The target was a Rieske domain-containing protein from Bacillaceae.

Target sequence: MSEMKKLGNIKDLIEGELFTYFVDNSSIAVTKIGESVFAIENLCSHAKCNLDEGLIEEETVVCPCHGAVFDLHTGDPLNPPATKPIKIFQVSISGEELYIKL

Starting binder: GEEEREALRRDAKEELSDYISPEDVDAAMDALGSLSEEVLDEAHRVLVRAFRRSPMTPRKWELLRRYKALFKSRILAARRAQ

Modelled complex:
């Protein structure tokens, strides 16, 4: 069973921007969109590109290298060239503290 | 700072000219001087929409990276002013 890891405070997040955390040697990109907080692996499944350098639009992320789009809820690719999902992670919020289950 | 903001304004007008008017770029870039997060968020939405509508080229991504660094800096400054 994975342990919950503390990331930081929700006040450090910026609406519609990905912030990258390094947890247990994993690179994890986190954003908030309205009342929702999303956490994804930072590496695009199509190419070796960092998703935190891309675009958030609504509840999707656009990879900067080839324009692959991923659903932030499921990690599923929404267009070619990506065919494999990215990992998503569950985020828990306690007060203002953010926790993640790897 | 101010030098990076002005360079970004010029480059955004050039690179996004087919997707946002130069007047709207000026309005959004001026709004990034605000101490209101609501105003900053609205300016952000306008510029990101223009970036999304433009073709994905290395030059556009370089410009986006510079813009995002500025936006994050402005949000943090607005939070400190409160």
């Amino acid at each position: 069973m994975s342990e919950m890891k503390k990331l930081g405070n929700i006040k450090d997040l910026i609406e519609g921007e990905l912030f990258t955390y390094f947890v247990d040697n994993s690179s994890i990109a986190v954003t908030k969109i309205g009342e929702s907080v999303f956490a994804i692996e930072n590496l695009c499944s199509h190419a070796k590109c960092n998703l935190d350098e891309g675009l958030i639009e609504e509840e999707t992320v656009v990879c900067p290298c080839h324009g692959a789009v991923f659903d932030l809820h499921t990690g599923d690719p929404l267009n070619p060239p990506a065919t494999k999902p990215i990992k998503i992670f569950q985020v828990s919020i306690s007060g203002e503290e953010l926790y993640i289950k790897l | 700072g101010e030098e990076e903001r002005e360079a970004l304004r010029r480059d955004a007008k050039e690179e996004l000219s087919d997707y946002i008017s130069p007047e709207d770029v000026d309005a959004a870039m001026d709004a990034l001087g605000s101490l209101s997060e609501e105003v900053l968020d609205e300016a952000h939405r306008v510029l990101v929409r223009a970036f999304r509508r433009s073709p994905m080229t290395p030059r556009k991504w370089e410009l986006l990276r510079r813009y995002k660094a500025l936006f994050k800096s402005r949000i943090l400054a607005a939070r400190r002013a409160q």

All structures and binding outcomes described here were predicted by computer, and none was measured.

## Mutant 1

Asp41→Ser + Leu64→Asn + Lys72→Ala was predicted to render the binder less potent than its parent, the starting design. The parent's Leu64 had rested on target Leu55, and its Lys72 on target Ile14, Glu17 and Phe19, while Asp41 had no steady partner. The mutant could not be placed reliably, so its contacts were unknown. Shortening Lys72 may have removed useful surface.

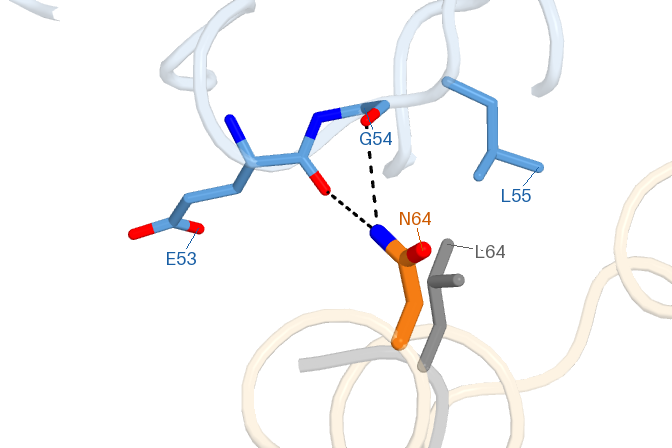
Leu64→Asn near target Glu53, Gly54 and Leu55, with the old side chain gray, the new one orange and target residues blue. Throughout, dashed lines are the polar contacts of just the one model drawn; the text goes by what most predictions agree on, which may be fewer bonds.

## Mutant 2

In simulations, Lys68→Asn + Lys72→Arg was predicted to bind far less favorably than the parent. Binder Lys68 had formed a salt bridge with target Glu17 and hydrogen bonds to the backbone of target Asp52 and Gly54. No dependable pose emerged, but asparagine, short and neutral, seemed unlikely to span that network. Arginine at 72 kept the charge while changing the shape.

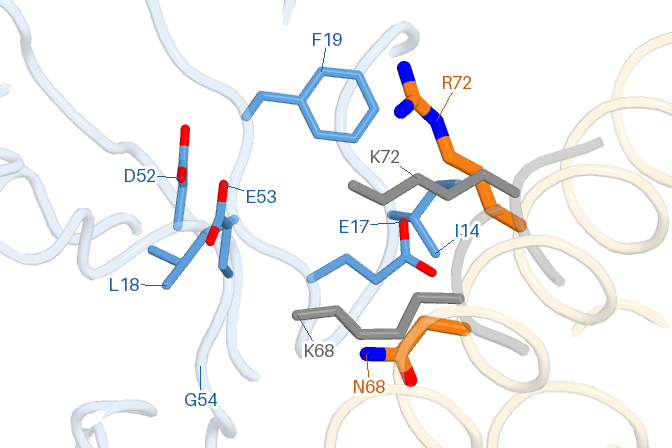
Lys68→Asn and Lys72→Arg near target Ile14, Glu17, Phe19, Asp52 and Gly54.

## Mutant 3

Lys68→Arg + Arg79→Ala was expected to give the target a much looser partner, and the placement was uncertain. Alanine could not supply the hydrogen bonds from binder Arg79 to the backbone of target Lys11 and Leu13. Arginine at 68 stayed positive, though its broad, flat tip may have fitted poorly where lysine's compact amine had sat.

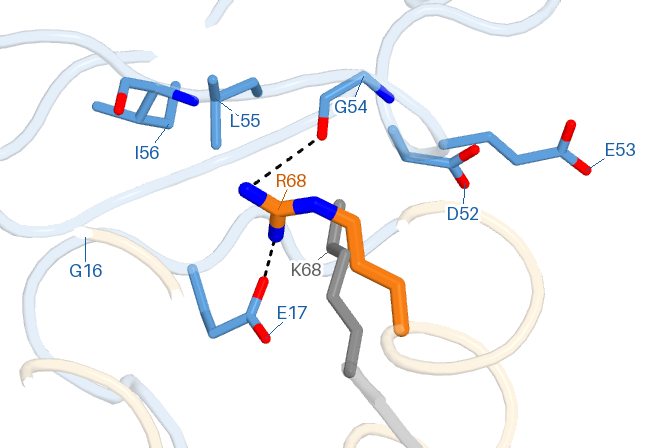
Lys68→Arg near target Glu17, Asp52, Gly54 and Leu55.

## Mutant 4

With His44→Asn + Lys68→Arg, the modelled association seemed to deteriorate. Both original side chains had engaged target Glu17, with His44 lying against it and forming a hydrogen bond. The mutant's contacts were unresolved. A second setback involving Arg68 hinted that positive charge alone was insufficient there, although another swap had accompanied it each time.

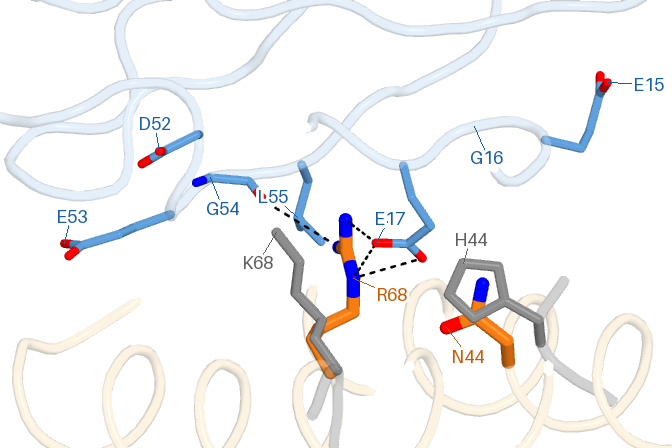
His44→Asn and Lys68→Arg around target Glu17, with Asp52 and Gly54 nearby.

## Mutant 5

Modelled with the target, Asp41→Glu + Lys68→Phe was seemingly a weaker binder, with no settled pose. The first swap lengthened an acid that had made no lasting contact. The second was the likelier cause, since a phenyl ring could neither pair with target Glu17 nor donate hydrogen bonds to the target backbone.

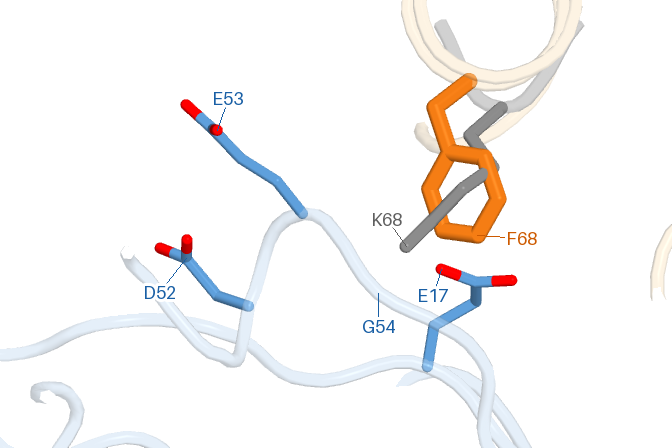
Lys68→Phe laid onto the parent's pose, near target Glu17, Asp52 and Gly54.

## Mutant 6

Asp41→Glu + His44→Tyr + Lys68→Tyr + Ile75→Trp rendered the binder far less potent in the prediction. Larger aromatic groups replaced the binder's His44 and Lys68, both partners of target Glu17, and Ile75, which had leaned on target Ile14. No trustworthy complex showed which mattered, but the Lys68 salt bridge was again impossible.

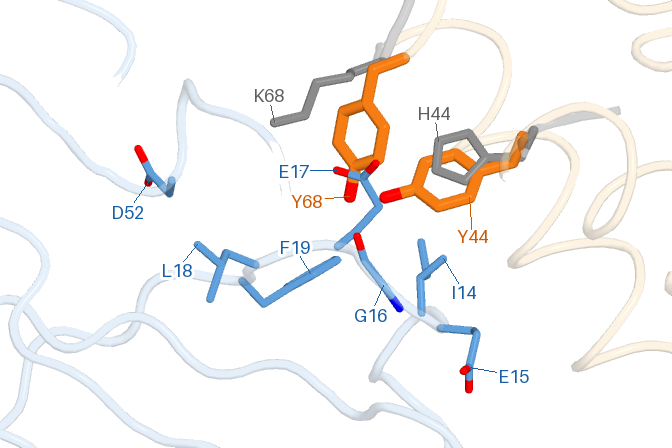
His44→Tyr and Lys68→Tyr laid onto the parent's pose, near target Ile14, Glu15, Glu17 and Asp52.

## Mutant 7

The Arg52→Tyr + Leu64→Tyr + Lys68→Glu + Phe71→Tyr mutant was computed to bind far less favorably than the parent, and its pose was unreliable. Binder Arg52 had lain across target Leu55 and formed a salt bridge with target Glu57. That charge was gone, and Glu68 would have put an acid near target Glu17. These changes plausibly obscured any effect at 64 or 71, whose original side chains had touched target Leu55 and Ile14, respectively.

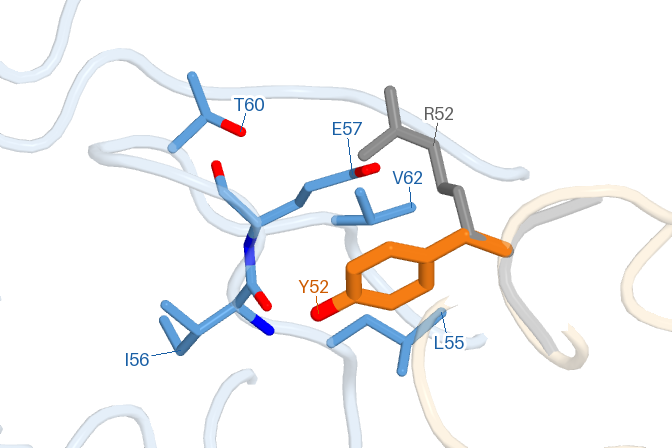
Arg52→Tyr laid onto the parent's pose, near target Leu55, Glu57 and Val62.

## Mutant 8

Met56→Val + Ile75→Met was predicted to leave the target with an essentially unchanged partner, so the parent was retained. Binder Met56, in a loop, had only grazed target Val62, and valine similarly brushed target Pro64 and Cys65. Met75 kept the contact with target Ile14, suggesting that either aliphatic shape could serve. Binder His44 lost its packing against target Glu17 at no evident cost.

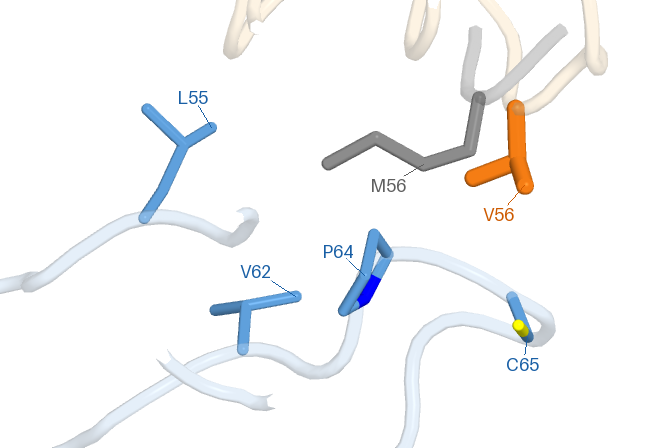
Met56→Val near target Leu55, Val62, Pro64 and Cys65.

## Mutant 9

With Ser17→Ala + His44→Tyr + Leu64→Phe, the computed association seemed to deteriorate. Binder Ser17 had made no steady target contact, whereas the other swaps enlarged side chains facing target Glu17 and Leu55. Phenylalanine at 64 may have crowded the interface, but the pose was too uncertain to check this.

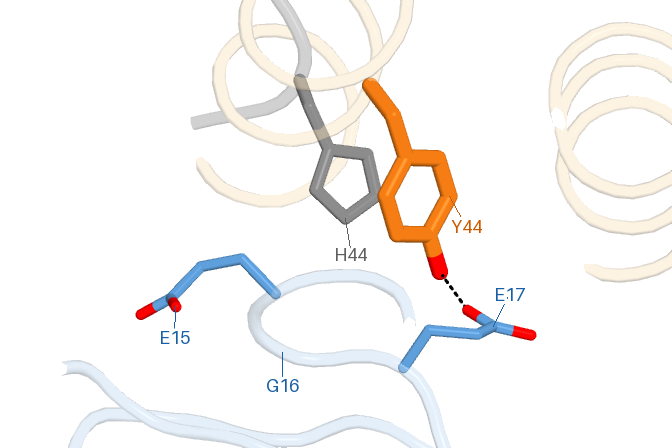
His44→Tyr near target Glu15, Gly16 and Glu17.

## Mutant 10

Val48→Tyr + Lys68→Pro + Lys72→Leu + Arg79→Leu was seemingly a much weaker binder when modelled, and had no reliable placement. It removed three basic side chains from the binder's fourth helix, including the partners of target Glu17 and of the Lys11 and Leu13 backbone. Proline could also have kinked that helix. Binder Val48 had only skimmed target Leu55.

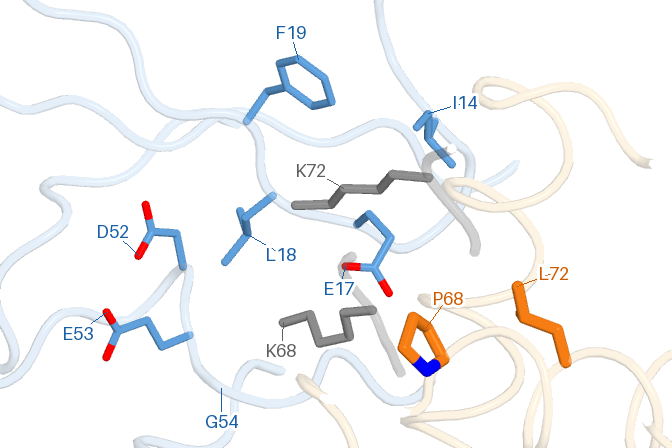
Lys68→Pro and Lys72→Leu laid onto the parent's pose, near target Ile14, Glu17, Phe19 and Gly54.

## Mutant 11

Asp18→Glu + Leu64→Ala was predicted to render the binder far more potent, and this mutant became the parent. Binder position 18 made no steady target contact before or after, and Ala64 gave up the contact with target Leu55. Elsewhere, binder Phe51 reached target Leu55, Asp41 met target Glu15, and Arg52 gained a hydrogen bond to target Thr60.

A small residue at 64 may have let the helices settle differently, consistent with the poorer mutants carrying Asn, Tyr or Phe there. Neither swap was tested alone, however.

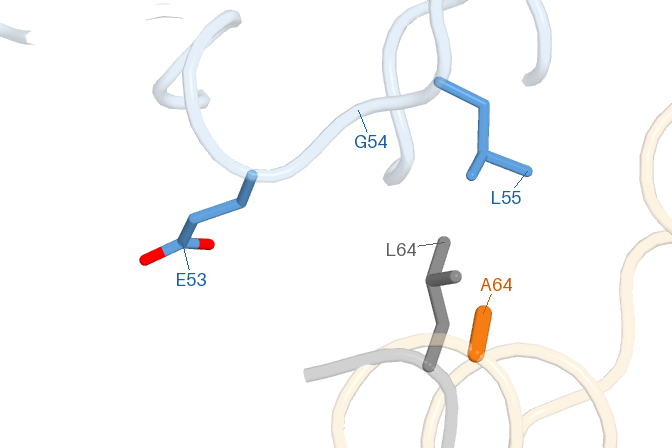
Leu64→Ala near target Glu53, Gly54 and Leu55.

## Mutant 12

In simulations, Asp11→Glu + Asp41→Val + Phe71→Tyr was predicted to bind far more favorably than the parent, and it became the new parent. Binder Asp41 had sat close to the like-charged target Glu15. Valine kept the contact, presumably without the repulsion. Tyr71 preserved the ring's packing against target Ile14 and Glu17 and added a hydrogen bond to the Glu15 backbone. Both were plausible contributors, while binder position 11 stayed out of contact.

Binder His44 also gained a hydrogen bond to the target Gly16 backbone, Lys72 lay against target Glu17, and Val48 shifted from target Leu55 to Glu57. The recently gained Phe51 and Arg52 contacts disappeared.

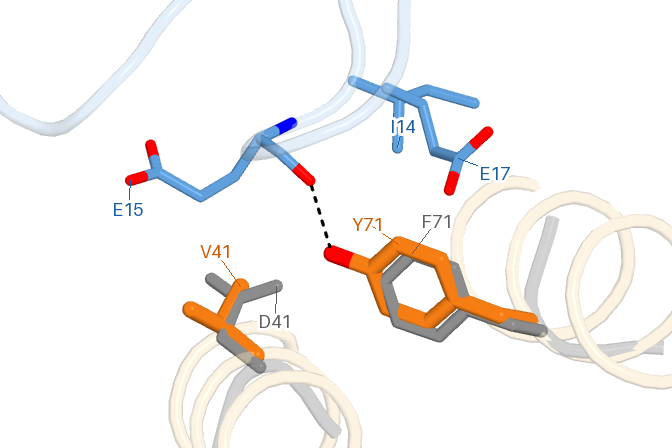
Asp41→Val and Phe71→Tyr near target Ile14, Glu15 and Glu17.

## Mutant 13

Val41→Ile + Met56→Gln + Trp61→Gln + Ile75→Met was expected to make a looser partner for the target. Binder Trp61 had covered target Gly54, Leu55, Val62, Cys63 and Pro64, with a hydrogen bond to the Pro64 backbone. The two glutamines bonded to the target backbone between Cys63 and Cys65, but the broad aromatic packing was lost, probably a poor trade. Target Leu55 also lost binder residues 52 and 56 as neighbors, though it gained Val48. Ile41 and Met75 kept their predecessors' contacts.

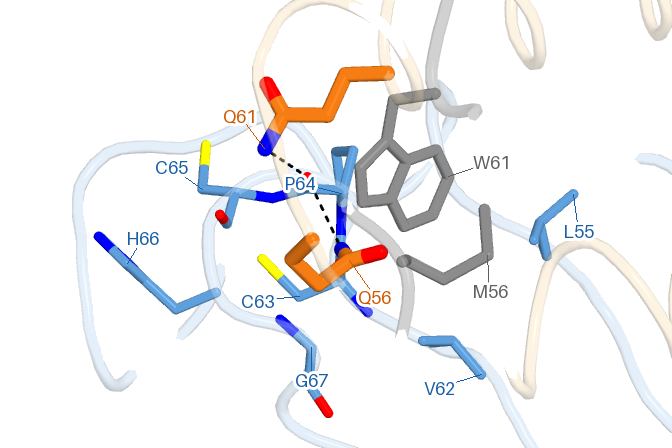
Met56→Gln and Trp61→Gln near target Leu55 and the stretch from Val62 to Gly67.

## Mutant 14

With Leu40→Ile + His44→Tyr + Met56→Ala, the predicted association seemed to hold, and the parent stayed. Tyr44 exchanged the hydrogen bond to the target Gly16 backbone for one to Glu17. Ala56 no longer reached target Leu55, and position 40 still had no steady partner. A new salt bridge from binder Arg45 to target Glu15 may have offset lost packing at 48, 52 and 56. Tyrosine at 44 was evidently tolerable in this setting.

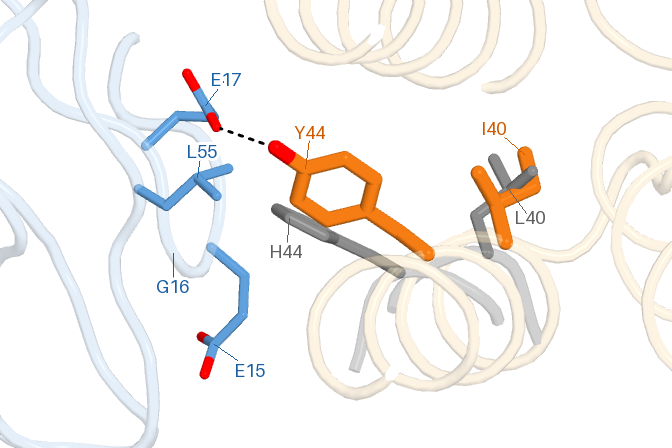
Leu40→Ile and His44→Tyr near target Glu15, Gly16, Glu17 and Leu55.

## Mutant 15

The modelled Val41→Ile + Lys72→Tyr + Leu76→Arg mutant was seemingly a much weaker binder. Ile41 still touched target Glu15, and Tyr72 kept contact with target Ile14 and Glu17, even adding a hydrogen bond to the latter. However, a positive charge beside Glu17 was gone, and Arg76 abandoned leucine's nonpolar contact with Ile14. Binder His44 also lost its backbone bond, and Arg52 and Met56 left target Leu55. Together these losses may have outweighed the added bond.

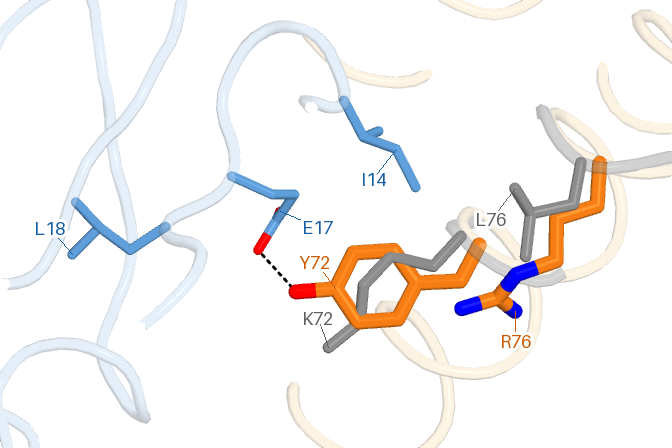
Lys72→Tyr and Leu76→Arg near target Ile14, Glu17 and Leu18.

## Mutant 16

Val41→Lys + Lys68→Tyr + Lys72→Trp was predicted to render the binder far less potent, and no credible pose was found. Lysine at 41 might have complemented target Glu15, but both lysines beside target Glu17 had become bulky, neutral rings. The result fitted the earlier setbacks involving binder positions 68 and 72.

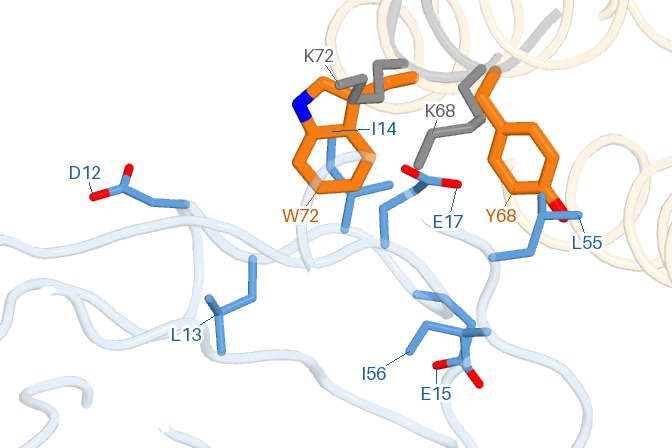
Lys68→Tyr and Lys72→Trp laid onto the parent's pose, near target Ile14, Glu15, Glu17 and Leu55.

## Mutant 17

In simulations, Glu3→Ala + Ala12→Leu + Val25→Leu + Lys60→Thr was predicted to bind more favorably than the parent, and it was carried forward. None of these binder positions touched the target steadily before or after, and binder Met56 lost its contact with target Leu55. The contacts did not explain the gain, which might have come from changes within the binder's own fold.

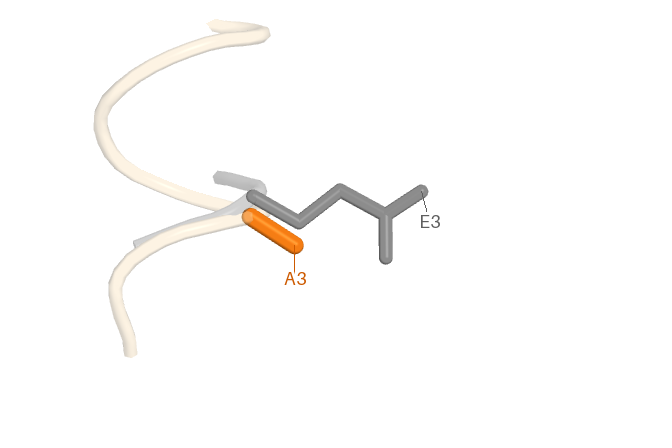
Glu3→Ala, with no target residue close enough to be drawn.

## What the predictions favored

Mutant 17, which also carried the swaps of mutants 11 and 12, was the best design overall. Its interface was modelled with confidence, and its predicted binding was far better than that of the starting design.

Final binder: GEAEREALRRELKEELSEYISPEDLDAAMDALGSLSEEVLVEAHRVLVRAFRRSPMTPRTWELARRYKALYKSRILAARRAQ

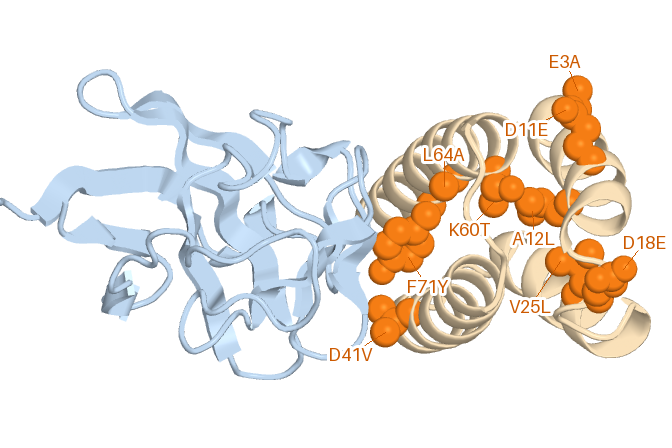
The final complex, with the target pale blue, the binder pale orange and side chains that differ from the start as orange spheres.

The predictions favored positive charges facing the target's acids: binder Lys68 and Lys72 at Glu17, and Arg52 at Glu57. Every mutant that replaced either lysine fared worse, even with arginine, although other swaps were always present.

Nonpolar packing carried much of the rest. Binder Trp61 covered the target patch around Leu55 and Pro64, while Tyr71, Lys72, Ile75 and Leu76 gathered around target Ile14, with methionine tolerated at 75. Val48 lay against target Glu57. Binder His44, Trp61, Lys68, Tyr71 and Arg79 offered hydrogen-bond donors to the target backbone, and tyrosine could also serve at 44.

The predicted gains came with a small residue at binder position 64, neutral valine at 41 and tyrosine at 71. The results argued against an acid facing target Glu15 or Glu17, a large ring at 64, 68 or 72, and exchanging the packing of Trp61 or Leu76 for polar side chains.